Engineer: The target is a bacterial methyltransferase: MADQDSRAGERYATAQILEYAARIHHPPDPSLERAFEAPRRHGMPEIQVGPSEGRLLELLLRLAGAHKVVEVGTLAGYSALWIARALPPHGRLWTIEADRDHAAVAQEVFEDAGLRDRVTLIHGDAAEVLPGLAAEGPFCTVFLDADKGRYDVYGRWATANLRPGGLLIGDNAYLFGRLLEESEEARAMRRFHEEMAKSYRSVCVPTPDGLALGIRLDPSP

The starting minibinder is: MFSKEELKIIIEYLRERLRFLSKAIQYLENSGDGGDNKRKKIRKLKIAQYKIYQAIKKIRRALKKQ

Analyst: All structures and binding effects here are computed, not measured.

Engineer: True or false: with binder mutations tyrosine 50 to tryptophan and glutamine 54 to arginine, binding weakens.

Analyst: True, as predicted. Tyr50 lay against target Ile47, Lys148 and Phe176, hydrogen-bonding to Glu185 and the Lys148 backbone, while Gln54 touched target Asp147. The variant has no reliable placement. Either larger side chain might crowd this patch, so the starting design remains the current lead.

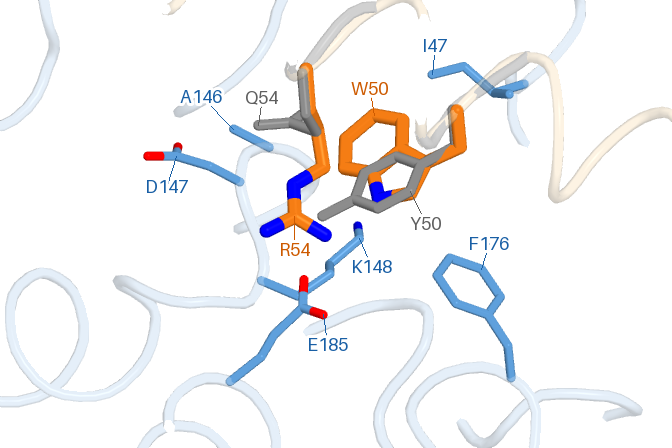
Tyrosine 50 to tryptophan and glutamine 54 to arginine, overlaid on the earlier pose near target Asp147 and Phe176, with old side chains gray, new ones orange and target residues blue. In every panel, a dashed line is a polar contact in that particular model; the text follows the consensus of the predictions, so the two can differ.

Engineer: What would you expect from leucine 18 to lysine with arginine 60 to alanine?

Analyst: Weaker predicted binding, so the lead stands. Leu18 covered target Pro45, and Arg60 formed a salt bridge with target Asp99. The pose becomes uncertain, perhaps from charging a hydrophobic contact, perhaps from losing the bridge.

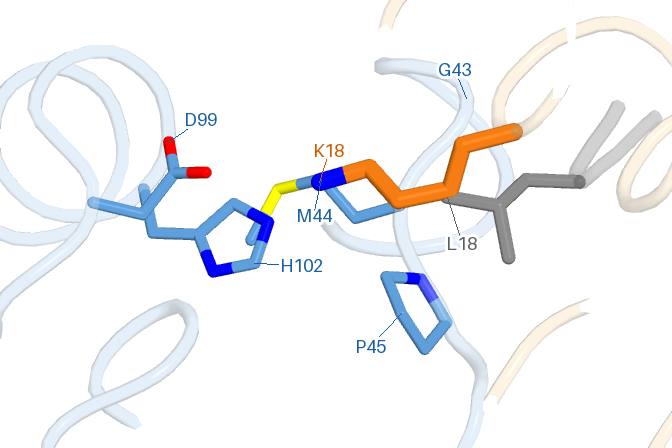
Leucine 18 to lysine near target Met44 and Pro45.

Engineer: Are arginine 39 to tyrosine and lysine 65 to alanine likely to make the binder stickier?

Analyst: Yes, it is predicted to be stickier, and both are kept. Neither second-helix position touches the target consistently before or after, so contacts don't explain the gain.

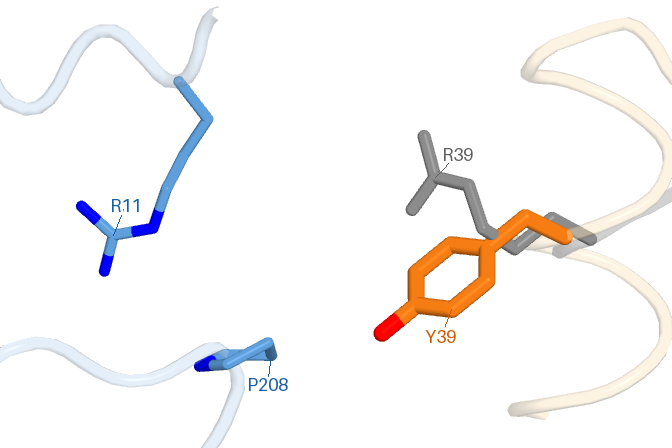
Arginine 39 to tyrosine near target Arg11 and Pro208.

Engineer: Classify leucine 18 to histidine: enhancing, neutral or detrimental?

Analyst: Strongly detrimental in the prediction, and it is dropped. Leucine's contact with target Pro45 gives way to an unsettled pose. A rigid, polar ring probably suits that nonpolar surface poorly.

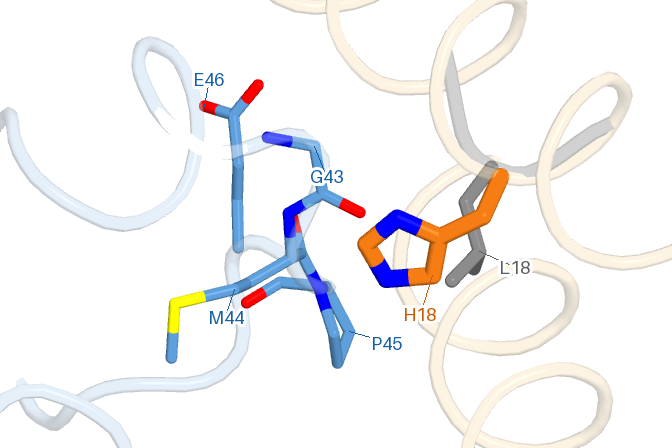
Leucine 18 to histidine, overlaid on the earlier pose near target Pro45.

Engineer: True or false: with lysine 51 to glutamate, the binder falls behind the current lead.

Analyst: False; predicted binding improves, and the mutation stays. Lys51 sat near the like charge of target Arg178, with which Glu51 forms a salt bridge. Turning repulsion into attraction apparently outweighs the new proximity to negatively charged target Glu185.

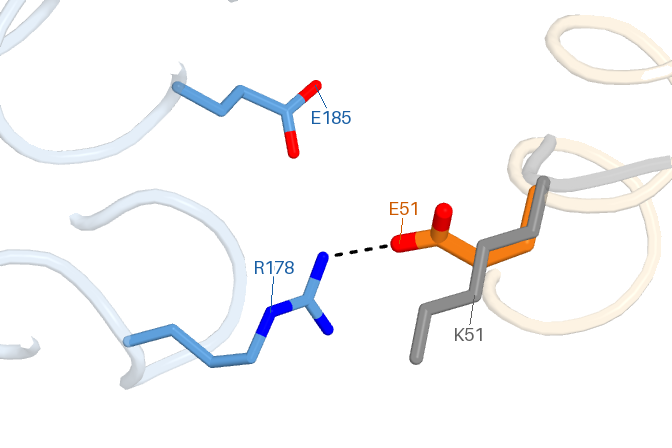
Lysine 51 to glutamate near target Arg178 and Glu185.

Engineer: What should serine 22 to valine with tyrosine 39 to phenylalanine do?

Analyst: Expect weaker binding; neither is kept. Val22 touches target Arg40 and Gly43 but loses serine's hydrogen bond to target Glu46. In the current lead, Tyr39 now meets target Ala15 and hydrogen-bonds to Glu19, whereas Phe39 keeps only Ala15. Either missing hydroxyl could be responsible.

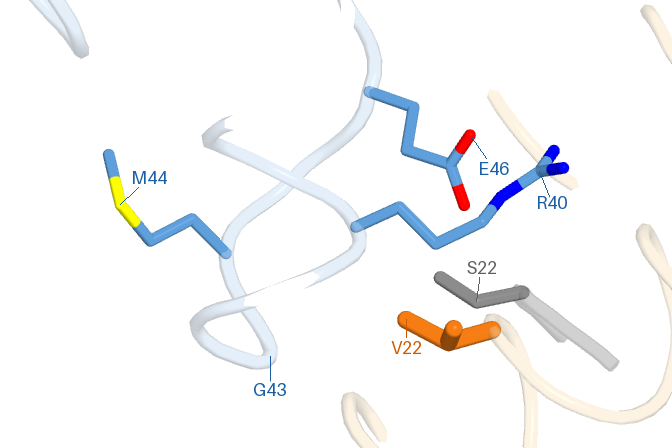
Serine 22 to valine near target Arg40, Gly43 and Glu46.

Engineer: Would leucine 18 to isoleucine with tyrosine 53 to leucine make it stickier?

Analyst: Yes, by prediction, and both join the lead. Ile18 adds target Met44 to the Pro45 contact. Leu53 also retains Pro45 but gives up tyrosine's hydrogen bonds to target Glu97 and His102, and binder Tyr39 loses its bond to Glu19. A better hydrophobic fit may compensate, though neither mutation can be credited alone.

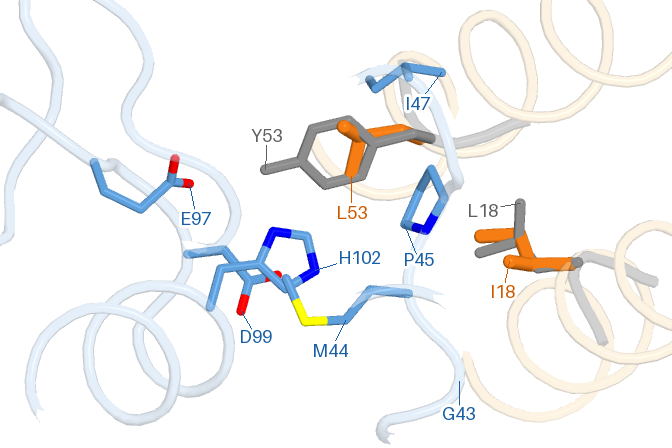
Leucine 18 to isoleucine and tyrosine 53 to leucine around target Met44, Pro45 and His102.

Engineer: How would you classify arginine 19 to lysine with tyrosine 50 to phenylalanine?

Analyst: Computed as detrimental, so both are discarded. Lys19 touches target Gly43 as arginine did. Phe50 preserves the ring's contacts but loses the hydrogen bonds to target Glu185 and the Lys148 backbone. That is the likelier cause, and a salt bridge gained between binder Arg61 and target Asp147 doesn't make up the difference.

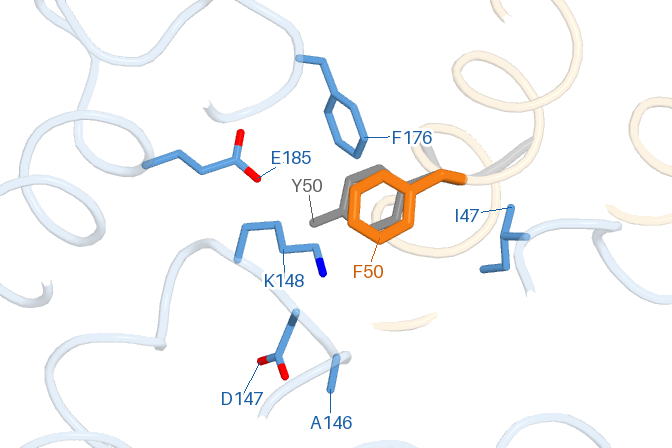
Tyrosine 50 to phenylalanine near target Lys148, Phe176 and Glu185.

Engineer: True or false: binder isoleucine 47 to glutamine loosens binding.

Analyst: True, in the model, so isoleucine stays. Both side chains reach target Phe176, but a polar amide is probably a poorer partner for its ring. Binding is predicted to fall even though binder Arg15 gains a salt bridge to target Asp99.

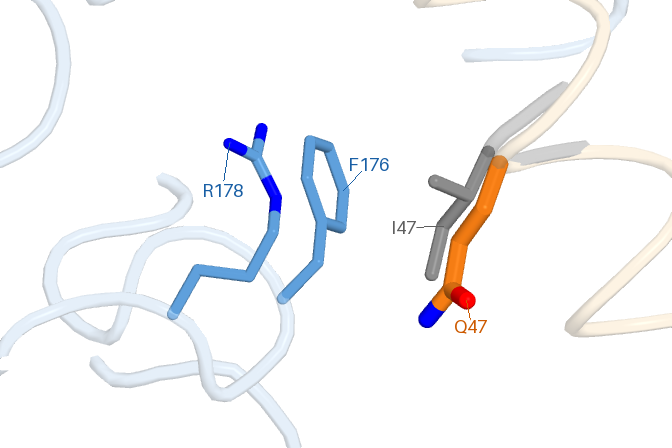
Isoleucine 47 to glutamine near target Phe176 and Arg178.

Engineer: What do you expect from serine 22 to lysine with arginine 60 to asparagine?

Analyst: Much weaker predicted binding, leaving the lead unchanged. Ser22 hydrogen-bonded to target Glu46 and Arg60 paired with target Asp99, but the variant has no dependable pose. Lysine may be too long for serine's place, though this step cannot separate the two mutations.

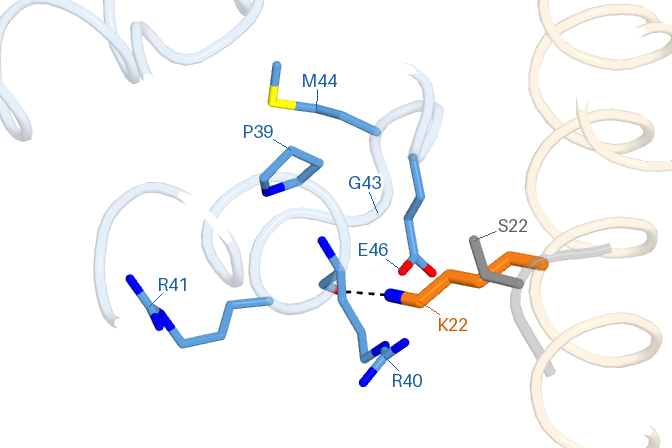
Serine 22 to lysine near target Arg40 and Glu46.

Engineer: Is the binder stickier with glutamine 49 to phenylalanine and arginine 60 to methionine?

Analyst: No, it is predicted to be far less sticky, and neither survives. Gln49 rested against target Pro45 and hydrogen-bonded to the Glu46 backbone. Phenylalanine cannot make that bond, nor can methionine form a salt bridge with target Asp99. Either might explain the uncertain placement.

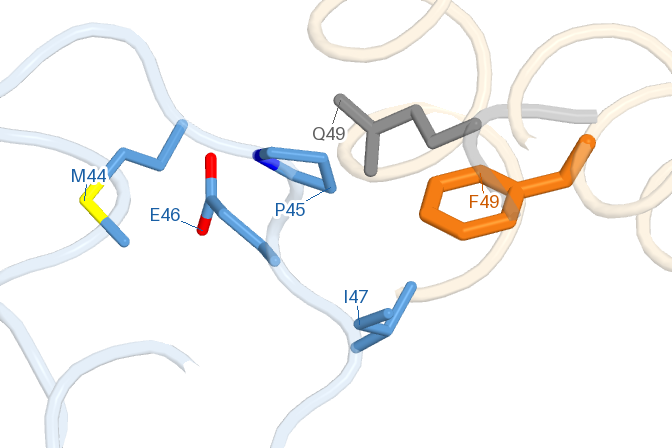
Glutamine 49 to phenylalanine near target Pro45 and Glu46.

Engineer: Classify lysine 57 to leucine with arginine 60 to glutamine.

Analyst: Enhancing, as modelled, and both carry forward. Lys57 had no lasting contact in the current lead, while Leu57 nestles against target Ala98 and Asp99. Gln60 trades the Asp99 salt bridge for a hydrogen bond, and binder Arg15 picks up a bridge to that aspartate. Arginine is therefore dispensable at 60 in this combination, possibly helped by the added packing.

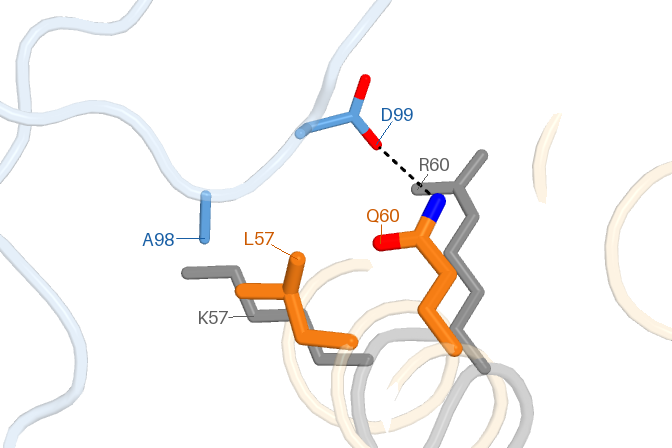
Lysine 57 to leucine and arginine 60 to glutamine near target Ala98 and Asp99.

Engineer: True or false: leucine 63 to isoleucine weakens binding.

Analyst: False; predicted binding is about the same, and the lead stands. Neither side chain stays in touch with the target, so the mutation probably has little to disturb.

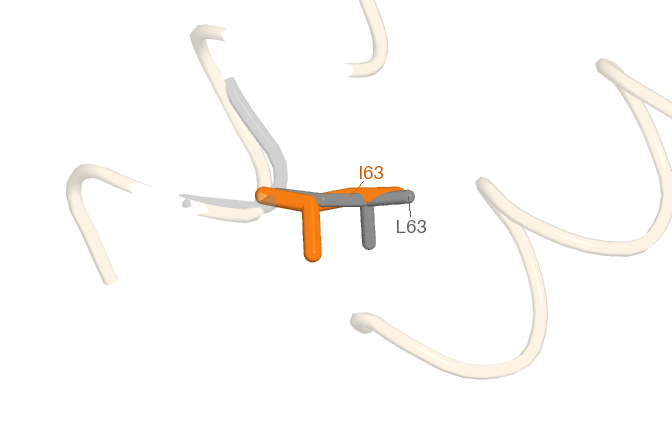
Leucine 63 to isoleucine, with no target residue close enough to draw.

Engineer: What would you expect from glutamine 49 to histidine?

Analyst: Expect much weaker binding, so Gln49 remains. With histidine, the binder no longer docks convincingly. Like phenylalanine, it is a ring, and it may lack the flexibility that lets glutamine lie along target Pro45 while reaching the Glu46 backbone.

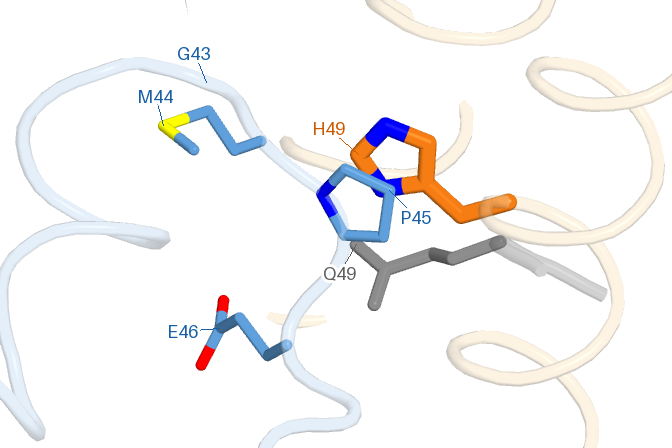
Glutamine 49 to histidine near target Pro45 and Glu46.

Engineer: Do glutamine 26 to isoleucine and isoleucine 56 to valine add stickiness?

Analyst: No, predicted binding is essentially unchanged, and neither is adopted. Ile26 leans on target Arg40 as glutamine did, and position 56 only grazes target Asp99 either way. Binder Glu29 is no longer close to the like charge of target Glu46, without evident benefit.

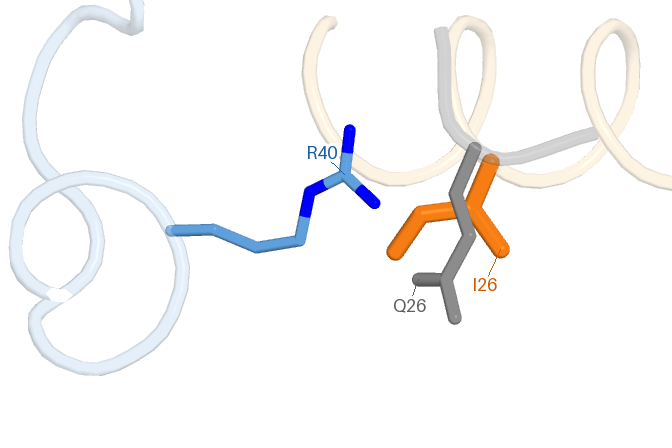
Glutamine 26 to isoleucine beside target Arg40.

Engineer: Is phenylalanine 20 to aspartate with glutamine 26 to isoleucine enhancing, neutral or detrimental?

Analyst: Neutral in the prediction, so the lead holds. Position 20 has no consistent target contact in either form, and Ile26 again preserves the contact with target Arg40, suggesting the amide is unnecessary there.

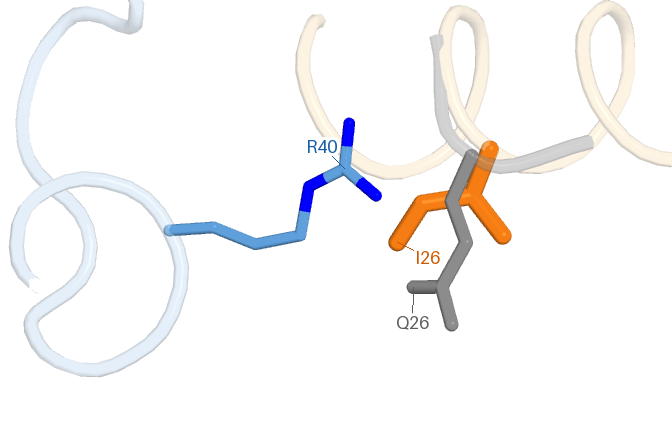
Glutamine 26 to isoleucine next to target Arg40.

Engineer: Which design is best overall?

Analyst: The one carrying Ile18, Tyr39, Glu51, Leu53, Leu57, Gln60 and Ala65. It has a confidently modelled interface and is predicted to bind far better than the start.

Its sequence is: MFSKEELKIIIEYLRERIRFLSKAIQYLENSGDGGDNKYKKIRKLKIAQYEILQAILKIQRALKAQ

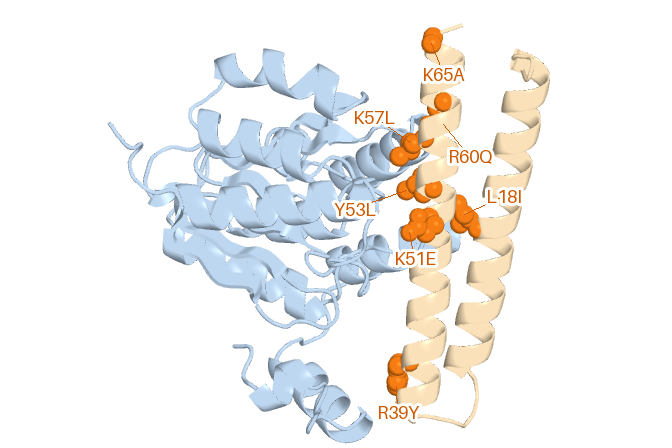
The final complex, with the target pale blue, the binder pale orange and mutated side chains as orange spheres.

Engineer: What does this target want from a binder?

Analyst: The predictions favor aliphatic side chains at binder positions 18 and 53 around target Pro45, at 47 against Phe176, and at 57 beside Ala98, although the gains at 18, 53 and 57 came from paired mutations. They favor hydrogen bonds from binder Ser22 and Gln49 to target Glu46, from Tyr50 to Lys148 and Glu185, and from Gln60 to Asp99. Binder position 51 does better with a negative charge facing target Arg178. Binder Arg15, Glu29 and Arg43 also form salt bridges, but were never varied.

Binder positions 20, 26, 56 and 63 appear tolerant of the changes tried. The predictions argue against polar replacements at 18 or 47, rings at 49, and, less certainly, enlarging 22 or 50 or removing their hydroxyls.